# Mutations in a nanobody designed against coatomer subunit delta

Target, metazoan coatomer subunit delta (possibly a single domain): MVLLMASIITKTGKKLVARQFVNEMTRSRLEGLLDAFSKLVGTDASQRQHTFVETDSVRYVYQPLDDVYVVLSYSRILSK

Starting nanobody, numbered sequentially along the chain: QVQLQESGGGLVQAGGSLRLSCAASGSISGDSFMGWYRQAPGKQRELVAAISRSGSPLYANSVKGRFTISRDNAANTVYLQMNSLKPEDTAVYYCNVLIIGDDSPAEQYWGQGTQVTVSS

The predicted pose of the binder on its target:
């Protein structure tokens, strides 16, 4: 799996820090992926949630820390 | 546009079980989560469980080990098996579809909700 982005976001989804690790992916695409994560987990008691969640194309590895999430987003692109 | 129809709510005694279903009509193309949120009177809506198209689940800690989410992609349907129900599980349960955008913000769609009441 390829690391796409490392980020720190608030529990309400505000992006505090983001570092992109791939050149071929647009900023808009990366922000859309983070937006999906925040909409999924940012609504509640996520402080005790699992440390990862996956879509077909992305794995989010995250850790709640006080009032923020630390999030590593990885590509799940699989060749046949 | 995605339309969601929940079913399976009702009244049950503590320790009992219920199974919620939610069928989506319309197009769900690409990566998505289907799942369940709940809202008790006077409280904010909270995540209960969600599952990706590939079957990767996420649970709220309060339901982990008691609830099981599953998804049938061919039927565009998500299920929530709720076991060992407690009075604190009493809420309106809402089906949700989160479609991950391609160069755009994610889109969320909500069902009308189904009441689950757990009596002691």
């Amino acid at each position: 799996m390829v690391l796409l982005m490392a980020s720190i976001i608030t529990k309400t989804g505000k992006k505090l820090v983001a570092r992109q690790f791939v050149n071929e992916m647009t900023r808009s695409r990366l922000e859309g992926l983070l937006d999906a994560f925040s909409k999924l987990v940012g609504t509640d008691a996520s402080q005790r949630q699992h440390t990862f969640v996956e879509t077909d194309s992305v794995r989010y590895v995250y850790q709640p820390l006080d009032d923020v999430y630390v999030v590593l987003s990885y590509s799940r692109i699989l060749s046949k | 546009q995605v339309q969601l129809q929940e079913s399976g709510g009702g009244l049950v005694q503590a320790g009992g079980s219920l199974r919620l279903s939610c069928a989506a009509s319309g197009s769900i193309s690409g990566d998505s989560f289907m799942g369940w949120y709940r809202q008790a009177p006077g409280k904010q809506r909270e995540l209960v469980a969600a599952i990706s198209r590939s079957g990767s689940p996420l649970y709220a800690n309060s339901v982990k080990g008691r609830f099981t989410i599953s998804r049938d992609n061919a039927a565009n349907t998500v299920y929530l098996q709720m076991n060992s129900l407690k009075p604190e599980d009493t809420a309106v349960y809402y089906c949700n579809v989160l479609i991950i955008g391609d160069d755009s913000p994610a889109e969320q769609y909500w069902g009308q909700g189904t009441q689950v009441t757990v009596s002691s």

All structures, and every gain, loss or neutral effect described here, were computed rather than measured.

Trial 1. D31→F + Y59→T + Q108→L was assessed in the starting binder. Its D31, in CDR1, hydrogen-bonded to target T55, D56 and S57, whereas Y59 (CDR2) had no stable contact and Q108 (CDR3) grazed target K39. The variant was predicted to fall far short of the starting design and could not be placed reliably. Phenylalanine cannot reproduce the aspartate's hydrogen bonds, a plausible cause, although no mutation was isolated.

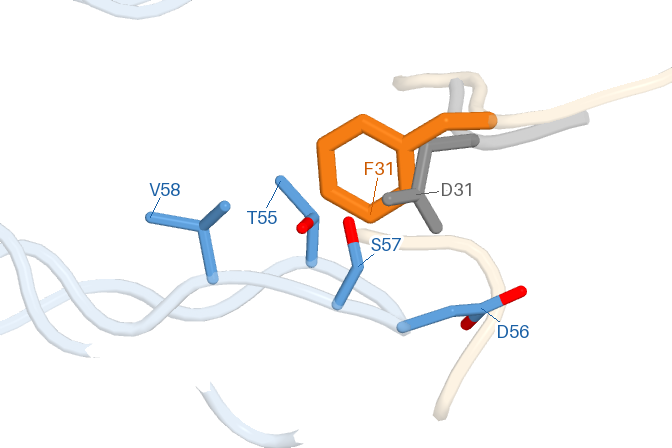
D31→F overlaid on the earlier pose near target T55, D56 and S57, with the old side chain gray, the new one orange and target residues blue. In every panel, a dashed line is a polar contact in that particular model; the discussion ignores those that don't recur across predictions.

Trial 2. In S54→G + D102→E + S104→G, the original binder S54 (CDR2) bonded through its backbone to target D56, while D102 and S104 (CDR3) skimmed target R29 and S28/G32, respectively. The predicted verdict was an improved binder, which became the current lead. G54 retained the backbone bond, and binder D103 exchanged hydrogen bonds to target T26 and the R29 backbone for one to S28. These small shifts did not clearly explain the gain.

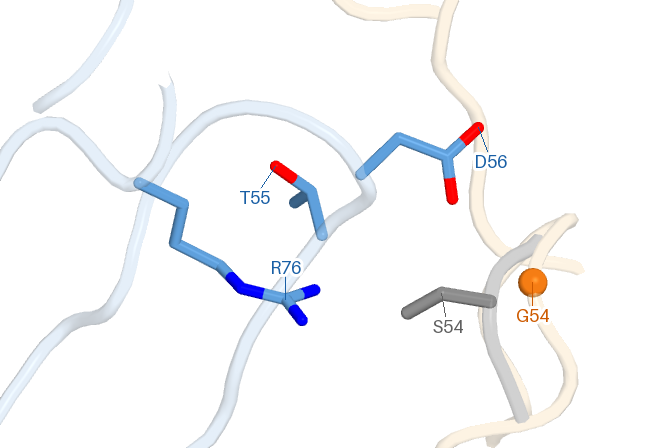
S54→G beside target T55, D56 and R76.

Trial 3. S52→D + L98→I altered binder S52 (CDR2), at the edge of target E54 and T55, and L98 (CDR3), which rested against target A36, K39 and L40. Introduced into the current lead, the pair was a predicted setback for binding. I98 kept the same partners, but binder L58 lost target L40, and A106 lost its backbone bond to target K39. D52 met target T55 but lay near the acidic D56, so repulsion may have contributed, as may isoleucine's different shape.

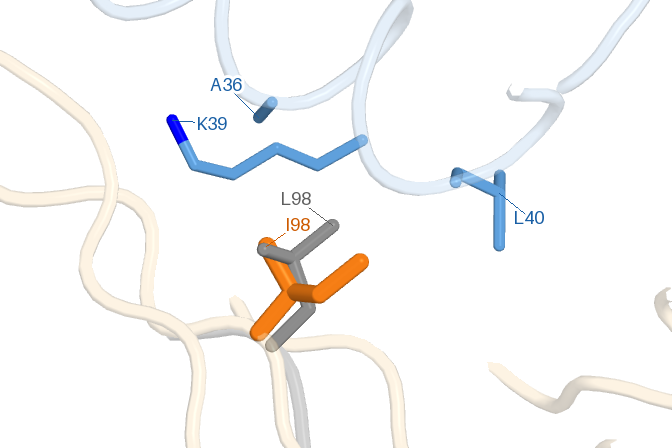
L98→I beside target A36, K39 and L40.

Trial 4. F33→R + L58→R + L98→I changed a hydrophobic cluster around target L40. Binder F33 (CDR1) also contacted target V53 and T55, L58 (CDR2) touched V53, and L98 touched A36 and K39. The set was annotated as affinity-reducing in the prediction. The pose shifted, with R33 hydrogen-bonding to target T43 and R58 forming a salt bridge to target D44, while binder Y37 lost its bonds to the target K39 and L40 backbone. The new polar contacts apparently did not compensate for the disrupted hydrophobic fit.

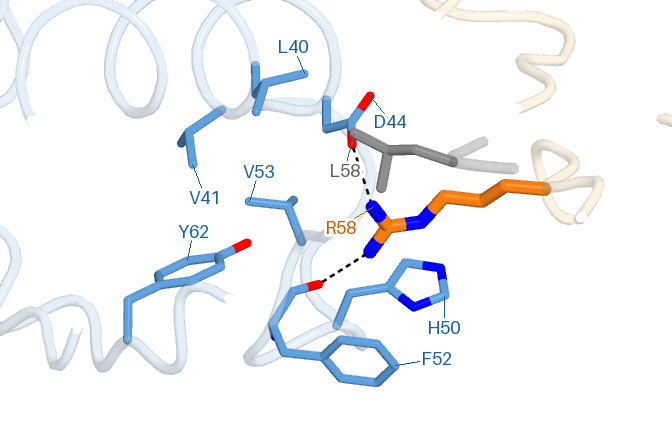
L58→R among target L40, D44, H50 and V53.

Trial 5. F33→L + L98→E + P105→E was assessed next. Binder F33 and L98 shared target L40, and P105 (CDR3) lightly touched target D35 and K39. The variant was predicted to underperform the current lead by a wide margin, and no dependable pose emerged. Burying a carboxylate against target A36 and L40 would probably be costly, particularly with a smaller residue at binder position 33.

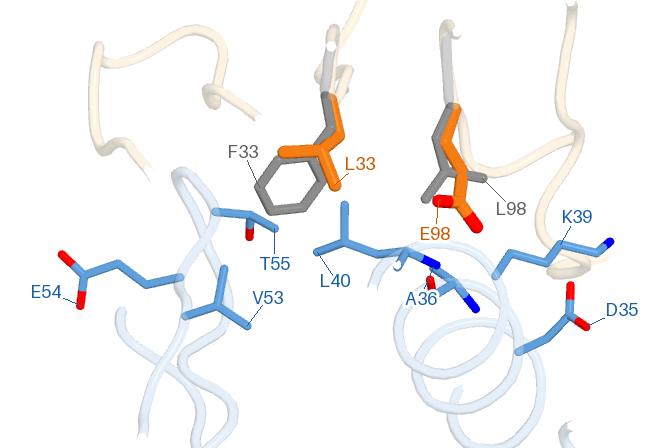
F33→L and L98→E overlaid on the earlier pose near target A36, K39, L40 and V53.

Trial 6. The G30→S + G104→S variant replaced binder G30 (CDR1), which had no persistent contact, and G104, which brushed target S28 and G32. The computed verdict was an impaired binder. Both serines behaved like the glycines they replaced, though binder D103 lost its hydrogen bond to target S28. A change in loop conformation was possible, but the contacts gave little explanation.

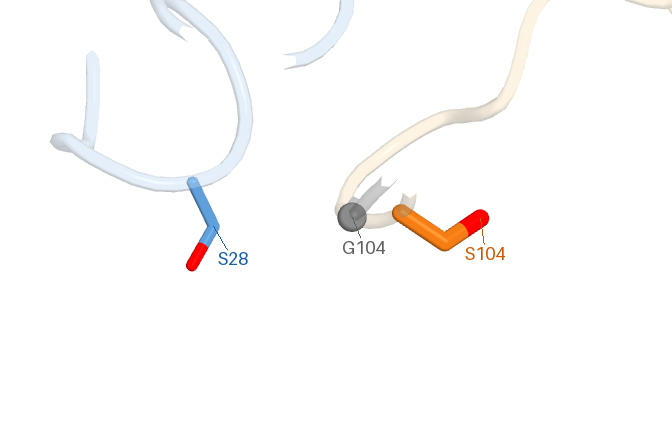
G104→S beside target S28.

Trial 7. D31→Q + S56→Q changed the binder aspartate bonded to the target T55–S57 loop and a CDR2 serine that just reached target E54. Together they were a large predicted setback for binding. Q31 contacted only target D56, Q56 leaned against target E54, and binder Y37 lost its bond to the target K39 backbone. A short carboxylate probably suited the loop's hydroxyl and backbone groups better than a longer amide, despite the nearby negative charge.

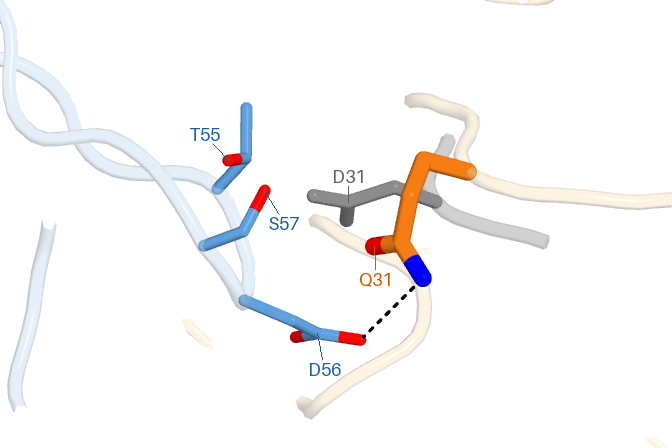
D31→Q beside target T55, D56 and S57.

Trial 8. D31→E + L58→F + L98→R affected the binder's link to target T55–S57 and both leucines adjoining target L40. The annotation was strongly affinity-reducing, as computed, and the binding mode was uncertain. Glutamate kept the charge but may have been too long, phenylalanine added bulk, and arginine would have brought positive charge near target K39. Their effects could not be separated.

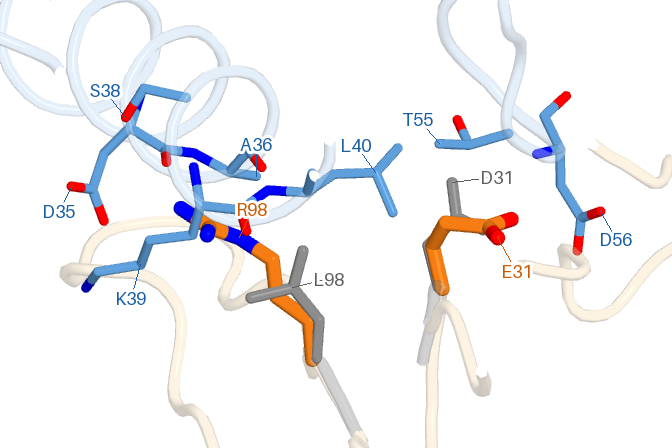
D31→E and L98→R overlaid on the earlier pose near target K39, L40, T55 and D56.

Trial 9. P57→R + G104→Y was assessed at binder P57 (CDR2), which made no lasting contact, and G104, which grazed target S28 and G32. The variant was predicted to outperform the current lead and replaced it. Y104 lay against target E31, G32 and D35, where the small glycine leaves room for a ring on the helix surface. This was the likeliest source of the gain, although R57, itself without steady contact, may have adjusted CDR2, since binder S56 now bonded to the target E54 backbone.

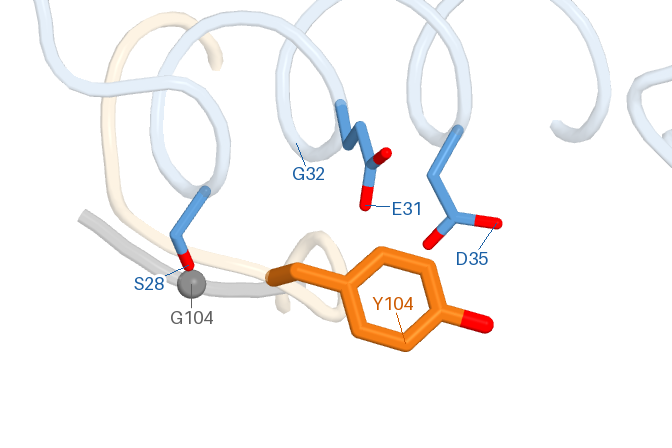
G104→Y beside target S28, E31, G32 and D35.

Trial 10. The R53→S + Y104→S variant replaced binder R53 (CDR2), salt-bridged to target D56, and the tyrosine covering target E31, G32 and D35. The predicted verdict was a severely impaired binder. S53 only skimmed target T55 and D56, and S104 had no stable contact. Losing both the charge pair and the aromatic cover probably accounted for the drop, in unknown proportions.

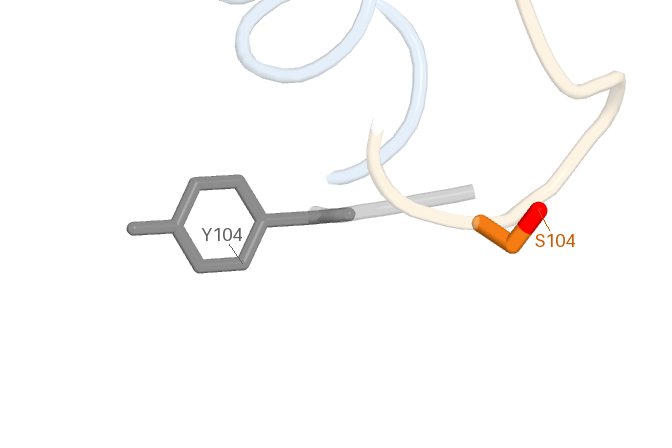
Y104→S with the old binder overlaid on the new pose and no target residue close enough to be drawn.

Trial 11. E102→L + D103→T altered binder E102, marginally in touch with target R29 and G32, and D103, hydrogen-bonded to target S28. The pair was a neutral change for predicted binding and was not retained. L102 had no steady partner, and T103 merely brushed target G32. Neither acidic side chain nor the bond to target S28 therefore seemed essential.

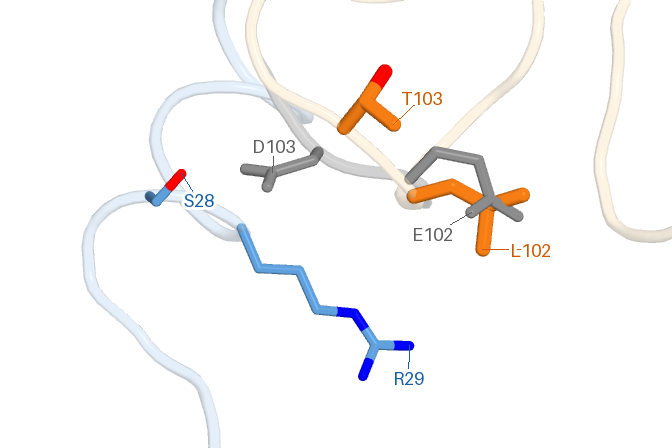
E102→L and D103→T near target S28 and R29.

Trial 12. F33→M + L98→G + I100→L changed the two binder residues sharing target L40, V53, A36 and K39 between them, along with I100 (CDR3), which rested on target T55. The set was annotated as sharply reducing predicted affinity, and no reliable pose was obtained. Glycine at 98 would leave a gap, and flexible methionine might replace the ring at 33 poorly. The effect of I100→L alone remained unknown.

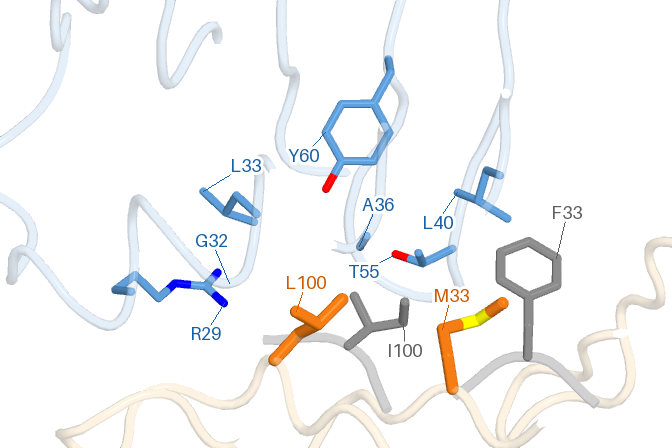
I100→L and F33→M near target L33, A36, L40 and T55.

Trial 13. F33→W + S52→N + Q108→K was assessed. Binder F33 sat against target L40, V53 and T55, S52 bordered target E54–D56, and Q108 now lay against target K39. The variant was predicted to perform far below the current lead, with its placement unresolved. Tryptophan and asparagine may have crowded the target strand, and lysine may have been repelled by target K39.

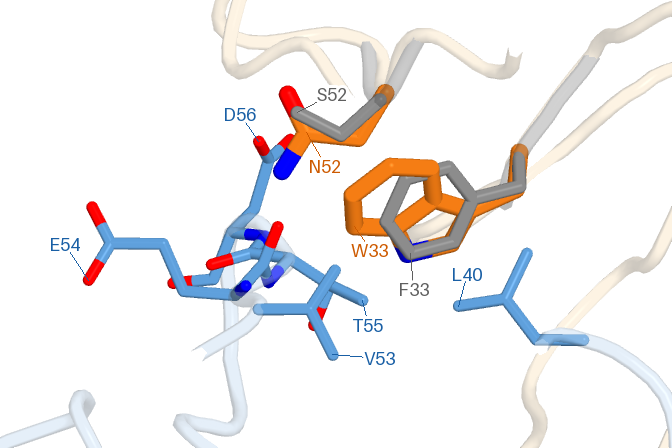
F33→W and S52→N overlaid on the earlier pose near target L40, V53, E54 and T55.

Trial 14. The D103→N + P105→Y + Q108→E variant changed CDR3 residues that, respectively, bonded to target S28, grazed target D35 and K39, and contacted target K39. The computed verdict was a greatly impaired binder without a well-defined pose. Because position 103 had tolerated threonine, suspicion fell on the other mutations, particularly loss of a proline that may have shaped the loop.

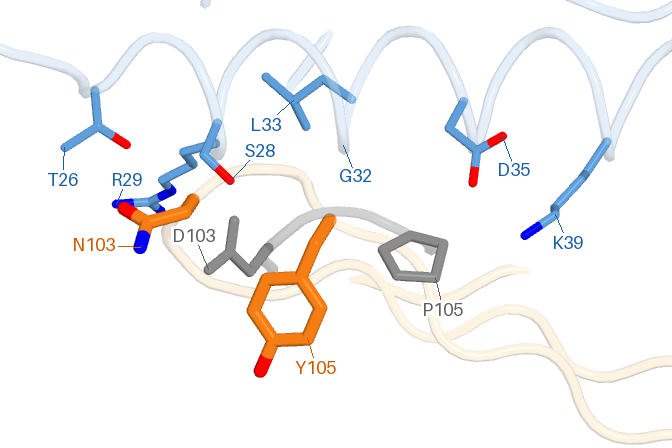
D103→N and P105→Y overlaid on the earlier pose near target S28, R29, D35 and K39.

Trial 15. F33→L + L98→Y moved the aromatic ring between binder position 33, facing target L40, V53 and T55, and position 98, facing target A36, K39 and L40. The exchange was a major predicted setback for binding and gave no trustworthy pose. Hydrophobic character alone was apparently insufficient, with leucine perhaps underfilling one site and tyrosine overfilling the other.

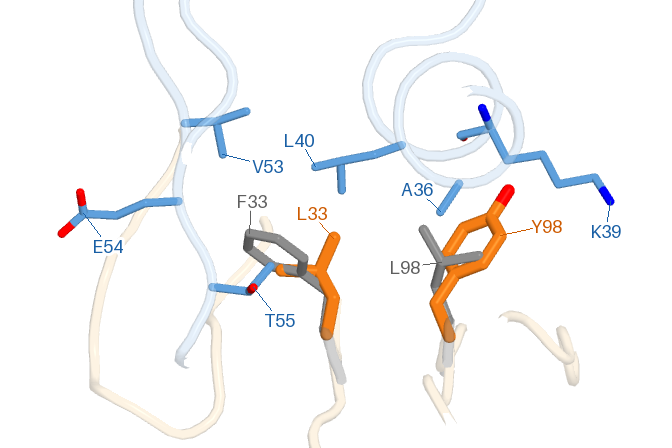
L98→Y and F33→L overlaid on the earlier pose near target A36, K39, L40 and V53.

Trial 16. S32→N + Y59→R + E102→D involved binder S32 (CDR1) and Y59, both without stable contacts, and E102, at the fringe of target R29 and G32. The set was annotated as affinity-enhancing in the prediction and became the current lead. The new residues were just as peripheral, and the only added contact was binder D103 settling against target S28. The contacts did not account for the improvement.

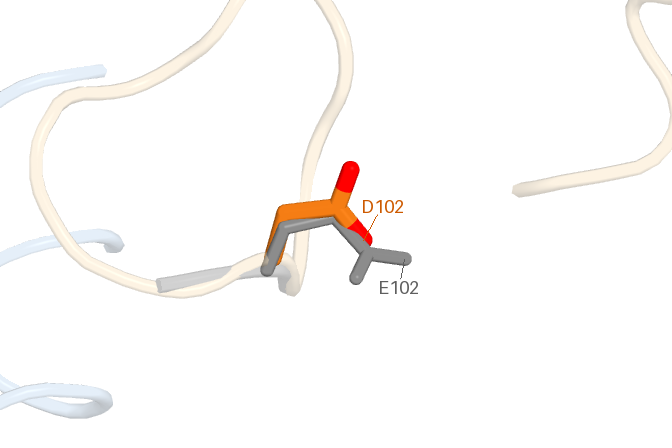
E102→D, with no target residue close enough to be drawn.

Trial 17. G30→S + D102→E was assessed at binder G30, still without a steady partner, and D102, which brushed target R29 and G32. The variant was predicted to perform like the current lead, which was kept. E102 touched the target helix only lightly. Binder D103 lost its hydrogen bond to target S28, while Y104 gained a backbone bond there and lost contact with target G32. Both mutated positions appeared tolerant in this background.

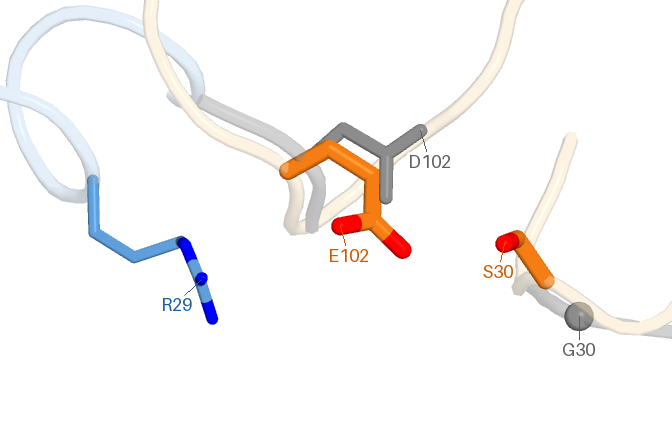
D102→E and G30→S, with target R29 shown.

Trial 18. The G54→K + G101→P variant replaced binder G54, by now only just reaching target D56, and G101 (CDR3), whose backbone bonded to target R29. The predicted verdict was an improved binder, adopted as the current lead. K54 lay along target E54 and T55 and formed a salt bridge with E54, despite the nearby target R76. P101 fitted against target G32 and L33 and may have stiffened CDR3. Either mutation, or both, could have produced the gain.

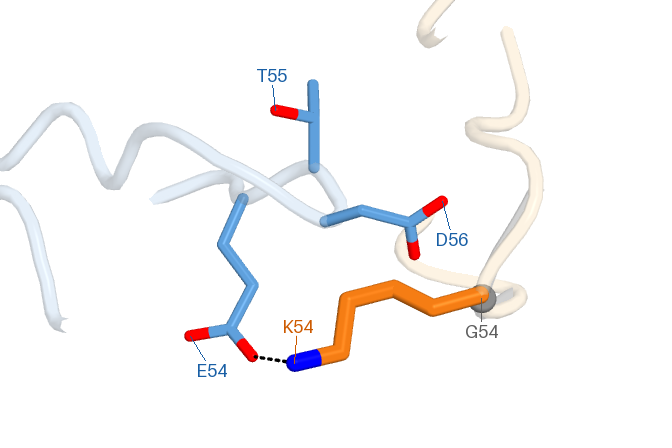
G54→K beside target E54, T55 and D56.

Trial 19. R59→Y + P101→R + A106→P changed binder R59, which grazed target Q49, P101, seated on target G32 and L33, and A106 (CDR3), which touched target D35 and A36 and made backbone bonds to D35 and K39. The combination was a large predicted setback for binding. Y59 remained peripheral, and R101 bonded through its backbone to target R29 but left G32 and L33. P106 stayed against the helix without the backbone bonds, consistent with proline lacking an amide hydrogen. These losses probably outweighed a new salt bridge between binder D102 and target R29.

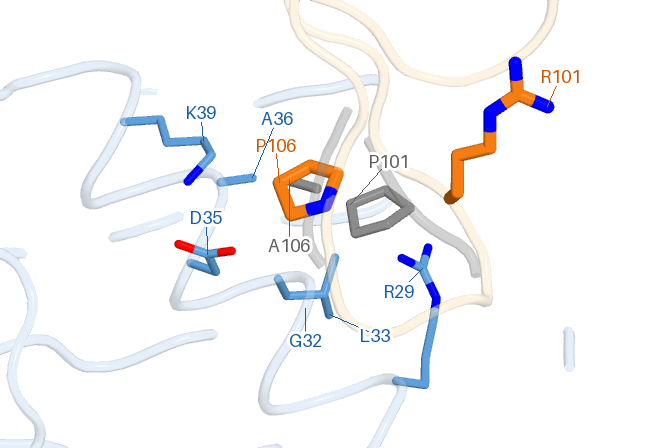
A106→P and P101→R near target R29, G32, L33, D35, A36 and K39.

The best design was that of trial 18, which was predicted to bind far better than the start and had a confidently modelled interface. It carried S32→N + G54→K + P57→R + Y59→R + G101→P + S104→Y, with position 102 back at aspartate.

Final sequence: QVQLQESGGGLVQAGGSLRLSCAASGSISGDNFMGWYRQAPGKQRELVAAISRKGSRLRANSVKGRFTISRDNAANTVYLQMNSLKPEDTAVYYCNVLIIPDDYPAEQYWGQGTQVTVSS

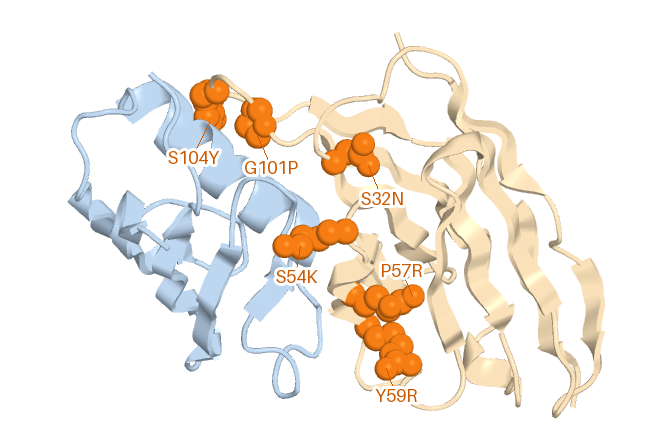
The final complex, with the target pale blue, the binder pale orange and side chains that differ from the start shown as orange spheres.

The predictions favored a closely fitted hydrophobic center, with binder F33, L58 and L98 around target L40 and its neighbors A36 and V53, and framework Y37 bonded to the target K39 and L40 backbone. At target E54–S57, they favored a short hydrogen-bonding acid at binder position 31 and basic residues at 53 and 54, paired with target D56 and E54. Along the target helix, they favored proline at binder position 101, an aromatic ring at 104, and a residue at 106 able to keep its backbone bonds, as alanine did. Binder positions 102 and 103 were more permissive.

The predictions argued against charge or changes of size and shape in the hydrophobic center, against replacing binder D31, and against stripping away R53 and Y104. Because mutations were always combined, these preferences remained inferences about individual positions.